# An antibody Fv against a Paenibacillus nucleotidyltransferase

The target is a nucleotidyltransferase family protein from Paenibacillus, possibly a single domain of it. The site centres on an acid-rich helix carrying Glu59, Asp60 and Asp63, with a neighbouring helix on one side and a loop running into a strand on the other.

Target sequence: MSKPQLSEELEMGLKALLYAHPEIKRLVLFGSRAKGKARNNSDIDLYVDAGEDSLTIREDVADSTGIVPADVIVPEMLDNSPVLREQIEEHGIDLVKYFGYCK

Starting Fv: VH: QVQLVESGGGLVQPGRSLRLSCAASGFTFSKSSMHWVRQVPGKGLEWVSGIAVFLGRTVYADFVKGRFTIARDNAKNSLFLQMNSLRAEDTALYYCAKNAPRSSSSSGTMGVWGQGTTVTVSS VL: AIQMTQSPSSLSASVGDRVTITCRTSQTTYFNFNWYQQKPGKAPKLLIYDISNLQSGVPSRFSGSGYGTDFTLTISSLQPEDFATYFCQQRRSGLYAFGQGTKVEIK

Backbone model:
Amino acid sequence: MSKPQLSEELEMGLKALLYAHPEIKRLVLFGSRAKGKARNNSDIDLYVDAGEDSLTIREDVADSTGIVPADVIVPEMLDNSPVLREQIEEHGIDLVKYFGYCK
Amino acid sequence: QVQLVESGGGLVQPGRSLRLSCAASGFTFSKSSMHWVRQVPGKGLEWVSGIAVFLGRTVYADFVKGRFTIARDNAKNSLFLQMNSLRAEDTALYYCAKNAPRSSSSSGTMGVWGQGTTVTVSS
Amino acid sequence: AIQMTQSPSSLSASVGDRVTITCRTSQTTYFNFNWYQQKPGKAPKLLIYDISNLQSGVPSRFSGSGYGTDFTLTISSLQPEDFATYFCQQRRSGLYAFGQGTKVEIK
Repeated sequence: MSKPQLSEELEMGLKALLYAHPEIKRLVLFGSRAKGKARNNSDIDLYVDAGEDSLTIREDVADSTGIVPADVIVPEMLDNSPVLREQIEEHGIDLVKYFGYCK
Repeated sequence: QVQLVESGGGLVQPGRSLRLSCAASGFTFSKSSMHWVRQVPGKGLEWVSGIAVFLGRTVYADFVKGRFTIARDNAKNSLFLQMNSLRAEDTALYYCAKNAPRSSSSSGTMGVWGQGTTVTVSS
Repeated sequence: AIQMTQSPSSLSASVGDRVTITCRTSQTTYFNFNWYQQKPGKAPKLLIYDISNLQSGVPSRFSGSGYGTDFTLTISSLQPEDFATYFCQQRRSGLYAFGQGTKVEIK
């Protein structure tokens, strides 16, 4: 599994997000930063599952990445998107596990 | 009812300063992201600045160039825009806007807007 | 900075016409792309969020589509109340940008 391409500032923001939102069950990095192909200003692609709270926290997830542009996907957006589901499930990095949070 | 009421606009000379205020009511102010958006009459909308709920982060359009400062006072349910070193091109109608409720599927959009306050920068 | 260009800048159409407005953005997005309607003397109003979802109370004659950098707002049968200026908007990591607007006028 490739190491996620996250700057120190990105890691701090995402860790602060997980601390503020214990309801987050999964926070999955996917796309170029999960595959080791990101450039300095690459977008960050995130899937977040907080159960019924997923929509409620979507804005905070998008804001946790500072100046790095983020696309934030929640479970209801995956219903008819098998390509996106594959990117998340087969090629994504679970950041809850990667940062060592077991909640 | 959600209401946003802007104030503090007026006529000022180039190089001077002006502070805009937005009084908010009808929602939990501290839990909403807020924005300033401007519009020259007959022209498009320009996003100026926003302030997020998460960590209170502030974000600015490039044309601000360190001249404007957004701030919020949650105790007073008020949003502010401090505008320094004003230029003629800053002449516009300035709107205060709030994001849609976070529980809404349209969260992250600008769901409610005020009626604006006019800033005119002229000799 | 996000740059957004709408086309056309203005159009004239008759009641009942199909109207199409396009918006091209400098930054690719999957979501966080919205359309707003503004009537003269009024603040903007959200029409469509996240590319294709109609805001509550918006008539079904409005629809949105798009992928990557190219997005479209369609009014399938123009009504008298649809005379307005329409703006696309993109949000990325706390930054927002609007298109320059498309003014829709009746003939």

H: and L: mark the heavy and light chains, and unprefixed residues belong to the target. Numbering runs sequentially along each chain. Every structure and effect here is a computational prediction, with no experimental confirmation. Each step modifies the incumbent, the best design so far.

## CDR-H2 and the helical face

Step 1 makes H:Phe54Ile and L:Asp50Glu. The phenylalanine lies against Ala16, Leu17, Asp60, Asp63 and Ser64, and the aspartate pairs with Arg58. The predicted effect on binding, judged against the incumbent, is a reduction. No reliable pose emerges. Isoleucine may cover both helices less well than a flat ring, or the longer glutamate may misplace its charge.

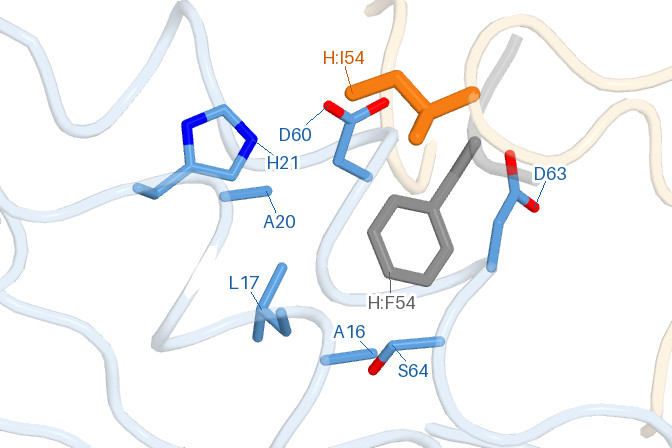
H:Phe54Ile overlaid on the incumbent's pose near Leu17, Asp60 and Asp63, with the old side chain gray, the new one orange and target residues blue. Throughout, dashed lines are the polar contacts of just the one model drawn; the text goes by what most predictions agree on, which may be fewer bonds.

Step 2 pairs H:Phe54Ile with H:Arg57Ser, replacing the same ring and an arginine that grazes Asp63 through Gly66. The pair is predicted to weaken binding, and the docking is again uncertain. Suspicion falls on the shared isoleucine, though it is never tested alone.

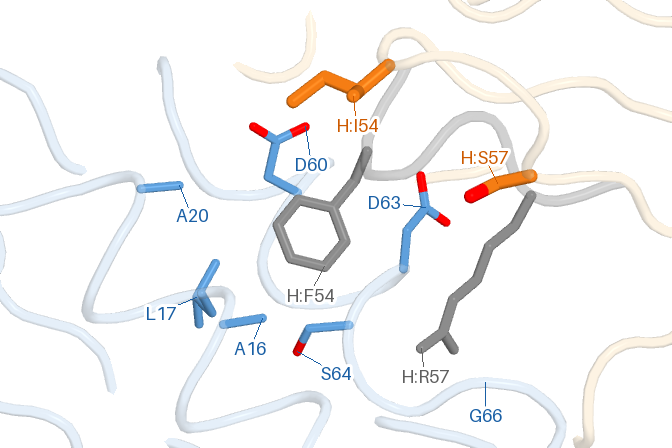
H:Phe54Ile and H:Arg57Ser overlaid on the incumbent's pose near Leu17, Asp63 and Gly66.

Step 3 combines H:Ala52Tyr, H:Phe54Ser, L:Phe31Val and L:Asp50Thr. Besides the ring at H:54 and the bridge to Arg58, this alters an alanine against Asp63 and a phenylalanine on Ile73 and Met77. The modelled hold is looser than the incumbent's, with no dependable pose. Losing both rings and a salt bridge probably removes too much.

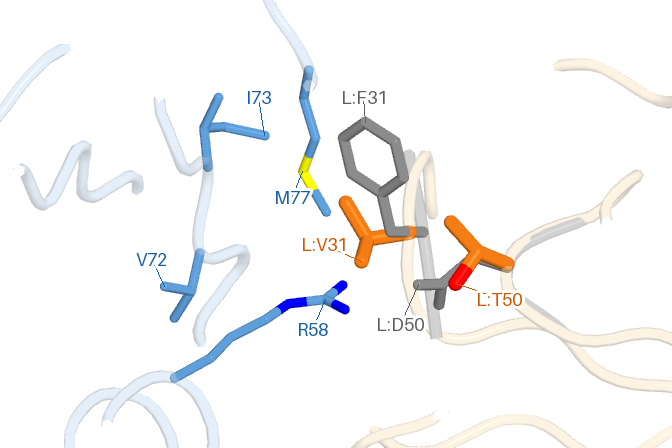
L:Phe31Val and L:Asp50Thr overlaid on the incumbent's pose near Arg58, Ile73 and Met77.

## The Gly66 loop and the acidic helix

Step 4 introduces H:Arg57Lys and L:Asn32Tyr. The arginine only skims Asp63 through Gly66, and the asparagine brushes Arg58, Ala70 and Asp71. This form is predicted to perform better than the incumbent and replaces it.

In a shifted pose, H:Lys57 hydrogen-bonds to Thr65 and the backbone of Ala62, Gly66 and Val68, while L:Tyr32 packs on Arg58. H:Phe54 reaches Ala20, though L:Arg91 and L:Arg92 lose their bridges to Asp63 and Asp43. A compact ammonium group plausibly suits the carbonyls at the helix end.

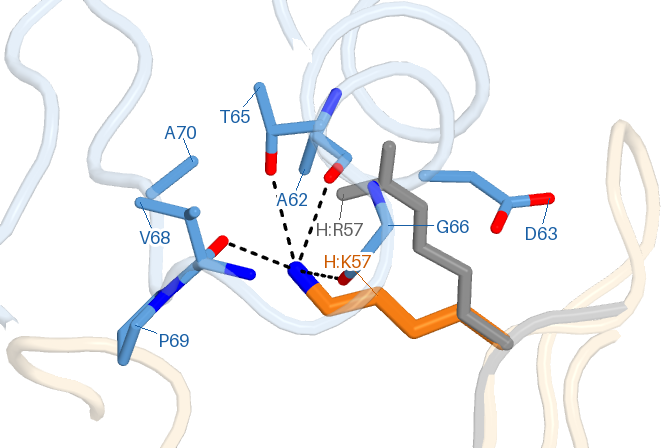
H:Arg57Lys near Ala62, Thr65, Gly66 and Val68, with the old binder overlaid on the new pose.

Step 5 makes H:Asn99Ser, L:Tyr30Asp, L:Tyr32Asn and L:Arg92Gln, whose original residues contact Glu59, Leu84, Arg58 and Asp71 respectively. The computed effect on binding is a reduction, and the Fv cannot be placed with confidence. Adding an acid and removing a base likely suits this acidic surface poorly, and aromatic packing goes too.

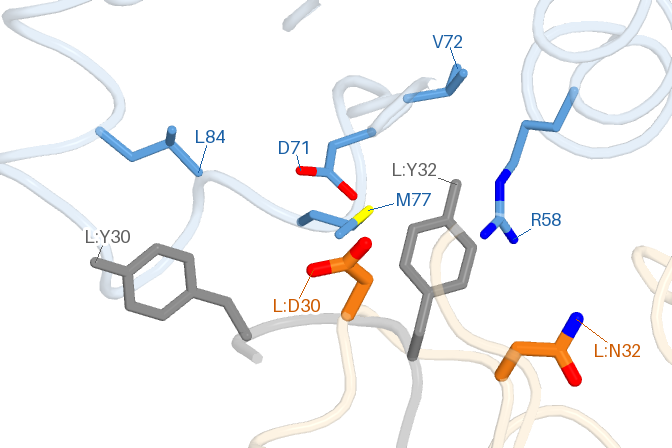
L:Tyr30Asp and L:Tyr32Asn near Arg58, Asp71 and Leu84.

Step 6 tries H:Ser33Thr and H:Ser104Leu. The first serine hydrogen-bonds to Glu59, and the second has no lasting contact. Predicted binding is essentially unchanged, so the incumbent stays. Threonine keeps the hydroxyl and its bond, the leucine finds no partner, and L:Tyr32 picks up Met77 without evident benefit.

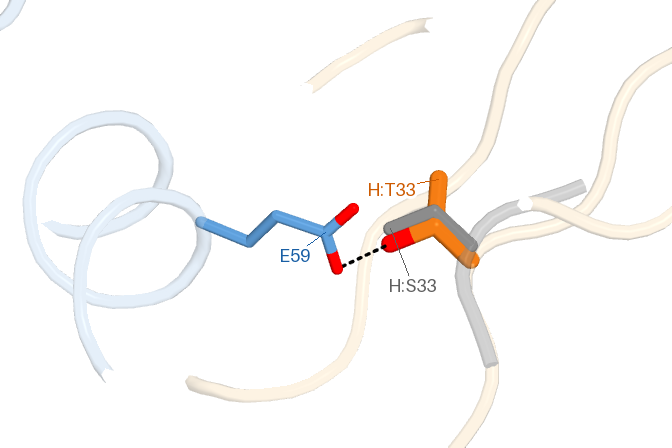
H:Ser33Thr beside Glu59.

Step 7 brings H:Ser33Arg, H:Lys57Arg and H:Ser103Gly, replacing the Glu59 partner, the lysine bonded to the Gly66 loop and a serine without steady contacts. The predicted hold is looser, and no trustworthy pose results. Disturbing the hydrogen bonds at both H:33 and H:57 may cost more than these arginines return.

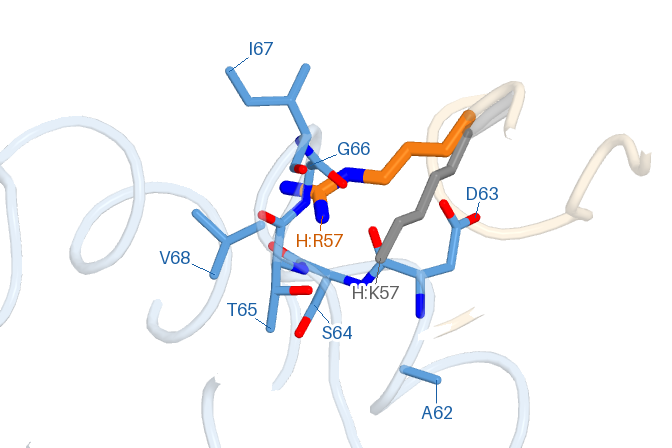
H:Lys57Arg overlaid on the incumbent's pose near Ala62, Gly66 and Val68.

## The helical face and the light-chain loops

Step 8 makes H:Phe54His, L:Tyr30Trp and L:Gly94Met. The phenylalanine spans both helices, the tyrosine rests on Leu84, and the glycine lies lightly against Pro69 through Asp71. This form is predicted to perform far worse than the incumbent, without a credible pose. Histidine is a polar match for Leu17 and Ala20, and either larger light-chain residue could crowd the interface.

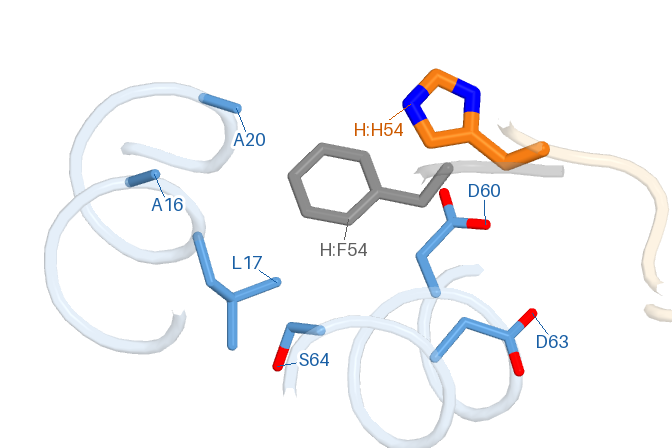
H:Phe54His near Leu17, Ala20, Asp60 and Asp63.

Step 9 combines H:Gly111Asp, at a position with no steady contact, and L:Tyr32Asn, which removes the ring on Arg58. The predicted effect is neutral, and the incumbent remains. The aspartate makes no contact, the asparagine just brushes Arg58 and Asp71, and H:Arg102 trades its Glu59 bridge for a backbone bond with Thr56. The tyrosine seems dispensable here, which points indirectly to the lysine as the useful change in step 4.

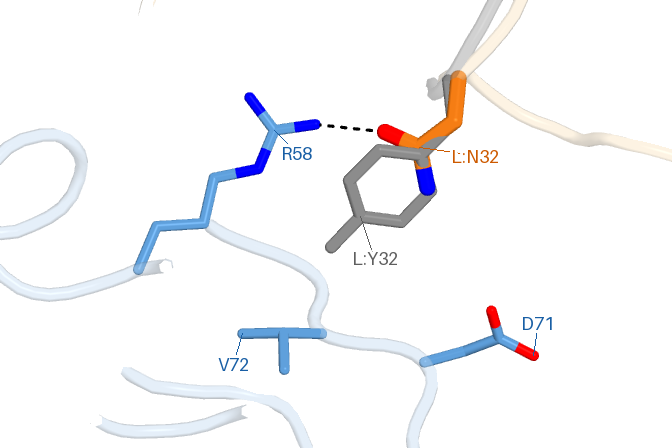
L:Tyr32Asn near Arg58 and Asp71.

Step 10 makes H:Ser33Ala, H:Ala52Asp and H:Phe54Leu, affecting the bond to Glu59, the packing on Asp63 and the ring across the helices. Together they are predicted to weaken binding greatly, and the pose is unresolved. A carboxylate beside Asp63 should be repelled, probably compounding the lost hydroxyl and ring.

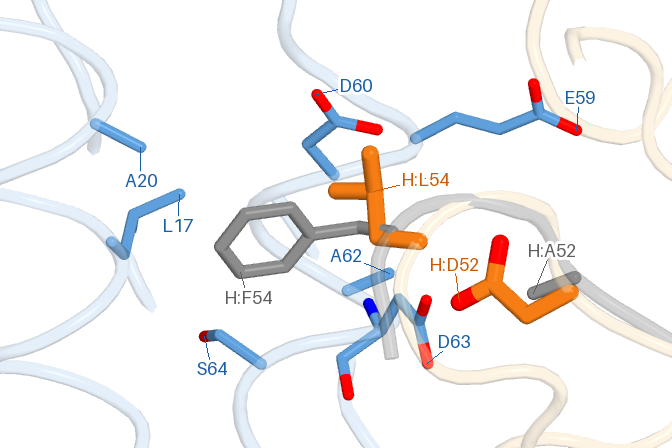
H:Phe54Leu and H:Ala52Asp overlaid on the incumbent's pose near Leu17, Ala20 and Asp63.

Step 11 tries H:Ser104Trp and L:Ser93Met. The heavy-chain serine has no regular partner, while the light-chain one hydrogen-bonds to Asp43 and, through its backbone, Asp71. The modelled hold is far looser, with no reliable docking. Since H:104 tolerated leucine, I suspect methionine in a tight polar spot, although tryptophan could also be too bulky.

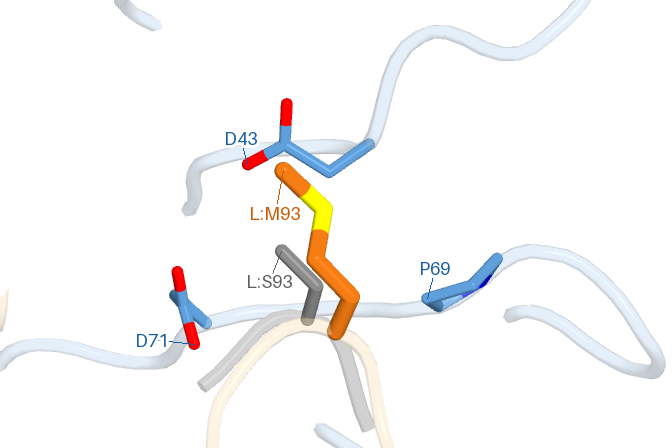
L:Ser93Met near Asp43, Pro69 and Asp71.

## The heavy-chain loops and the Met77 patch

Step 12 makes H:Ser33Arg, H:Lys57Arg, H:Ser103Gly and H:Ser105Arg. The first three repeat step 7, giving up the bonds to Glu59 and the Gly66 loop, and H:Ser105 only grazes Arg58. This form is predicted to outperform the incumbent and takes its place.

The pose shifts so that H:Arg33 bridges to Asp63, H:Arg57 rests on Gly66 and H:Arg105 packs on Glu76. L:Arg91 and L:Arg92 regain Asp63 and Asp43, while H:Phe54 leaves Ala20. Only H:Ser105Arg separates this from step 7, so it makes the difference in this background, perhaps by adding reach and positive charge against an acidic target.

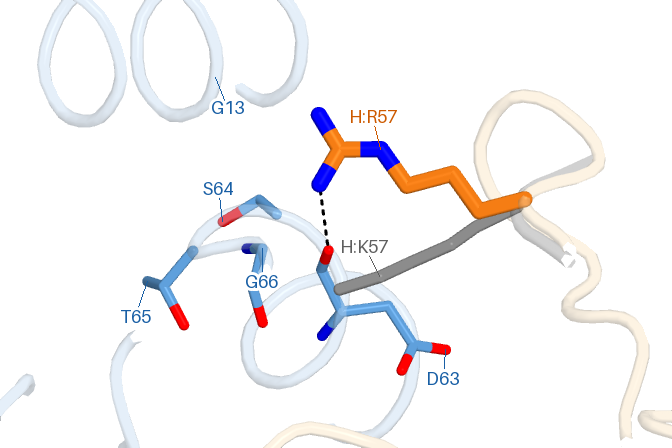
H:Lys57Arg near Asp63, Thr65 and Gly66, with the old binder overlaid on the new pose.

Step 13 introduces H:Thr28Asp, L:Phe31Leu and L:Ser52Tyr. Only the phenylalanine has steady contacts, with Asp71, Ile73 and Met77. The predicted effect is a large improvement, and this becomes the incumbent.

L:Leu31 packs on Met77, and the other new residues make no lasting contact. The Fv resettles, bringing L:Tyr30 onto Ile73, H:Phe54 back to Ala20 and H:Arg57 against Asp63, while H:Asn99 and H:Arg102 release Glu59. The smaller leucine may allow better seating, but its contribution is not isolated.

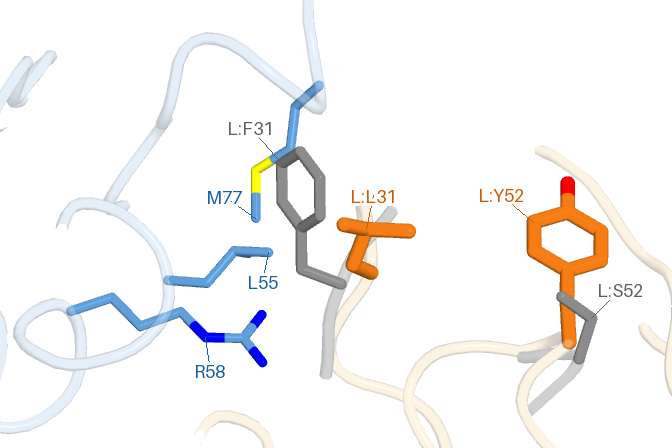
L:Phe31Leu and L:Ser52Tyr near Leu55, Arg58 and Met77, with the old binder overlaid on the new pose.

Step 14 makes H:Thr58Leu and H:Thr109Ala, at positions that do not steadily touch the target. They are predicted to weaken binding sharply. The new residues make no contact either, yet H:Arg57 loses its Asp63 bridge, H:Phe54 loses Ala20 and L:Tyr32 loses a bond to the Val72 backbone, although L:Arg91 gains Asp63. Direct contacts do not explain this; the threonines may support loop shape.

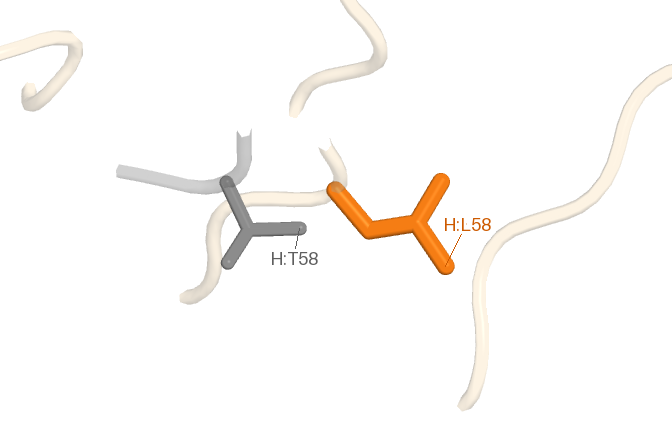
H:Thr58Leu, with no target residue close enough to draw.

Step 15 pairs H:Ala52Ser with L:Leu31Phe, replacing residues packed on Asp63 and Met77 respectively. The predicted hold is much looser than the incumbent's. The serine hydrogen-bonds to Asp63 and the ring reaches Ile73, Met77 and Leu84, but L:Tyr30 loses Ile73 and L:Tyr32 loses Val72 and Met77. The ring may gain its contacts at its neighbours' expense.

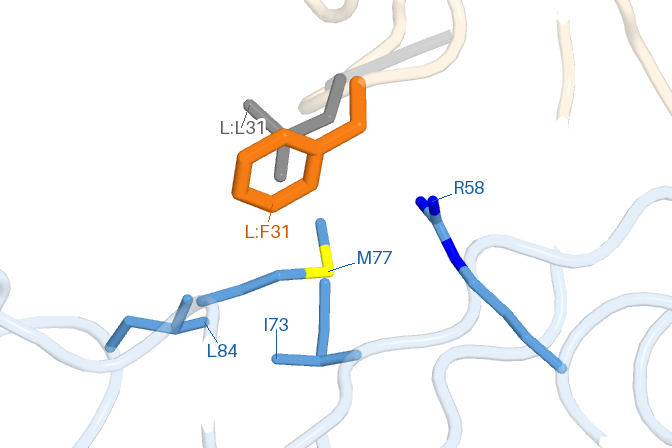
L:Leu31Phe near Ile73, Met77 and Leu84, with the old binder overlaid on the new pose.

Step 16 pairs H:Ala52Ser with L:Leu31Tyr, altering the same contacts with Asp63 and Met77. This form is predicted to perform far worse than the incumbent. The serine again bonds to Asp63, and the tyrosine covers Ile73, Met77 and Leu84 and bonds to the Met77 backbone. The pose shifts, taking L:Tyr30 off Ile73 and H:Arg57 off Asp63. Ring bulk could explain both this result and the previous one, but so could the shared serine.

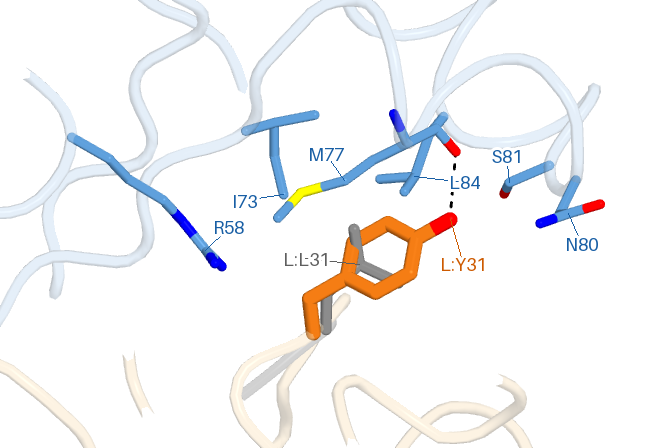
L:Leu31Tyr near Ile73, Met77 and Leu84, with the old binder overlaid on the new pose.

## The whole interface

The best design comes from step 13, with a confident modelled interface and far better predicted binding than the start. It carries H:Thr28Asp, H:Ser33Arg, H:Ser103Gly, H:Ser105Arg, L:Phe31Leu, L:Asn32Tyr and L:Ser52Tyr, with H:57 back at arginine.

Final Fv: VH: QVQLVESGGGLVQPGRSLRLSCAASGFDFSKSRMHWVRQVPGKGLEWVSGIAVFLGRTVYADFVKGRFTIARDNAKNSLFLQMNSLRAEDTALYYCAKNAPRGSRSSGTMGVWGQGTTVTVSS VL: AIQMTQSPSSLSASVGDRVTITCRTSQTTYLYFNWYQQKPGKAPKLLIYDIYNLQSGVPSRFSGSGYGTDFTLTISSLQPEDFATYFCQQRRSGLYAFGQGTKVEIK

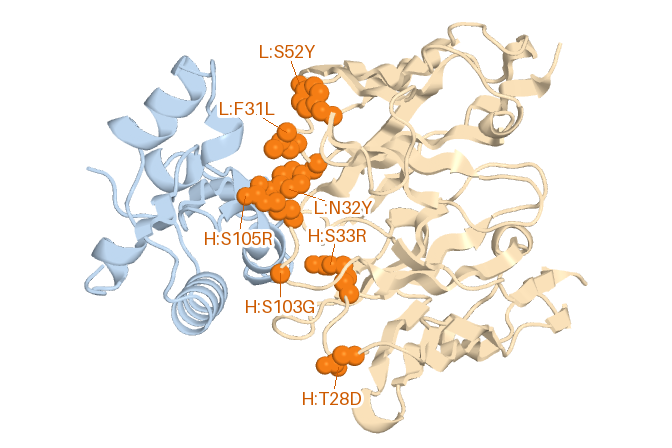
The final complex, with the target pale blue, the binder pale orange and side chains that differ from the start as orange spheres.

The predictions favour arginines facing the target's acids: H:Arg33 and H:Arg57 at Asp63, H:Arg102 at Asp60, L:Arg91 at Glu59, and L:Arg92 at Asp43 and Asp71. H:Arg105, which ends up against Leu55, has the clearest individual support. The basic Arg58 takes an acid, L:Asp50, though it also sits close to the like charge of L:Arg91.

They also favour hydrophobic packing on both flanks, with H:Phe54 over Leu17 and Ala20, and L:Leu31 between L:Tyr30 and L:Tyr32 on Met77. Small residues suit the close approaches, H:Ala52 at Asp63 and L:Ser93 at Pro69 and Ala70.

The changes to avoid, all judged in combinations, are replacing H:Phe54, putting an acid beside Asp63, enlarging L:Ser93, pairing an aromatic L:31 with H:Ser52, and replacing H:Thr58 and H:Thr109 together. Extra contacts at one position are no guarantee of better predicted binding when other residues lose theirs.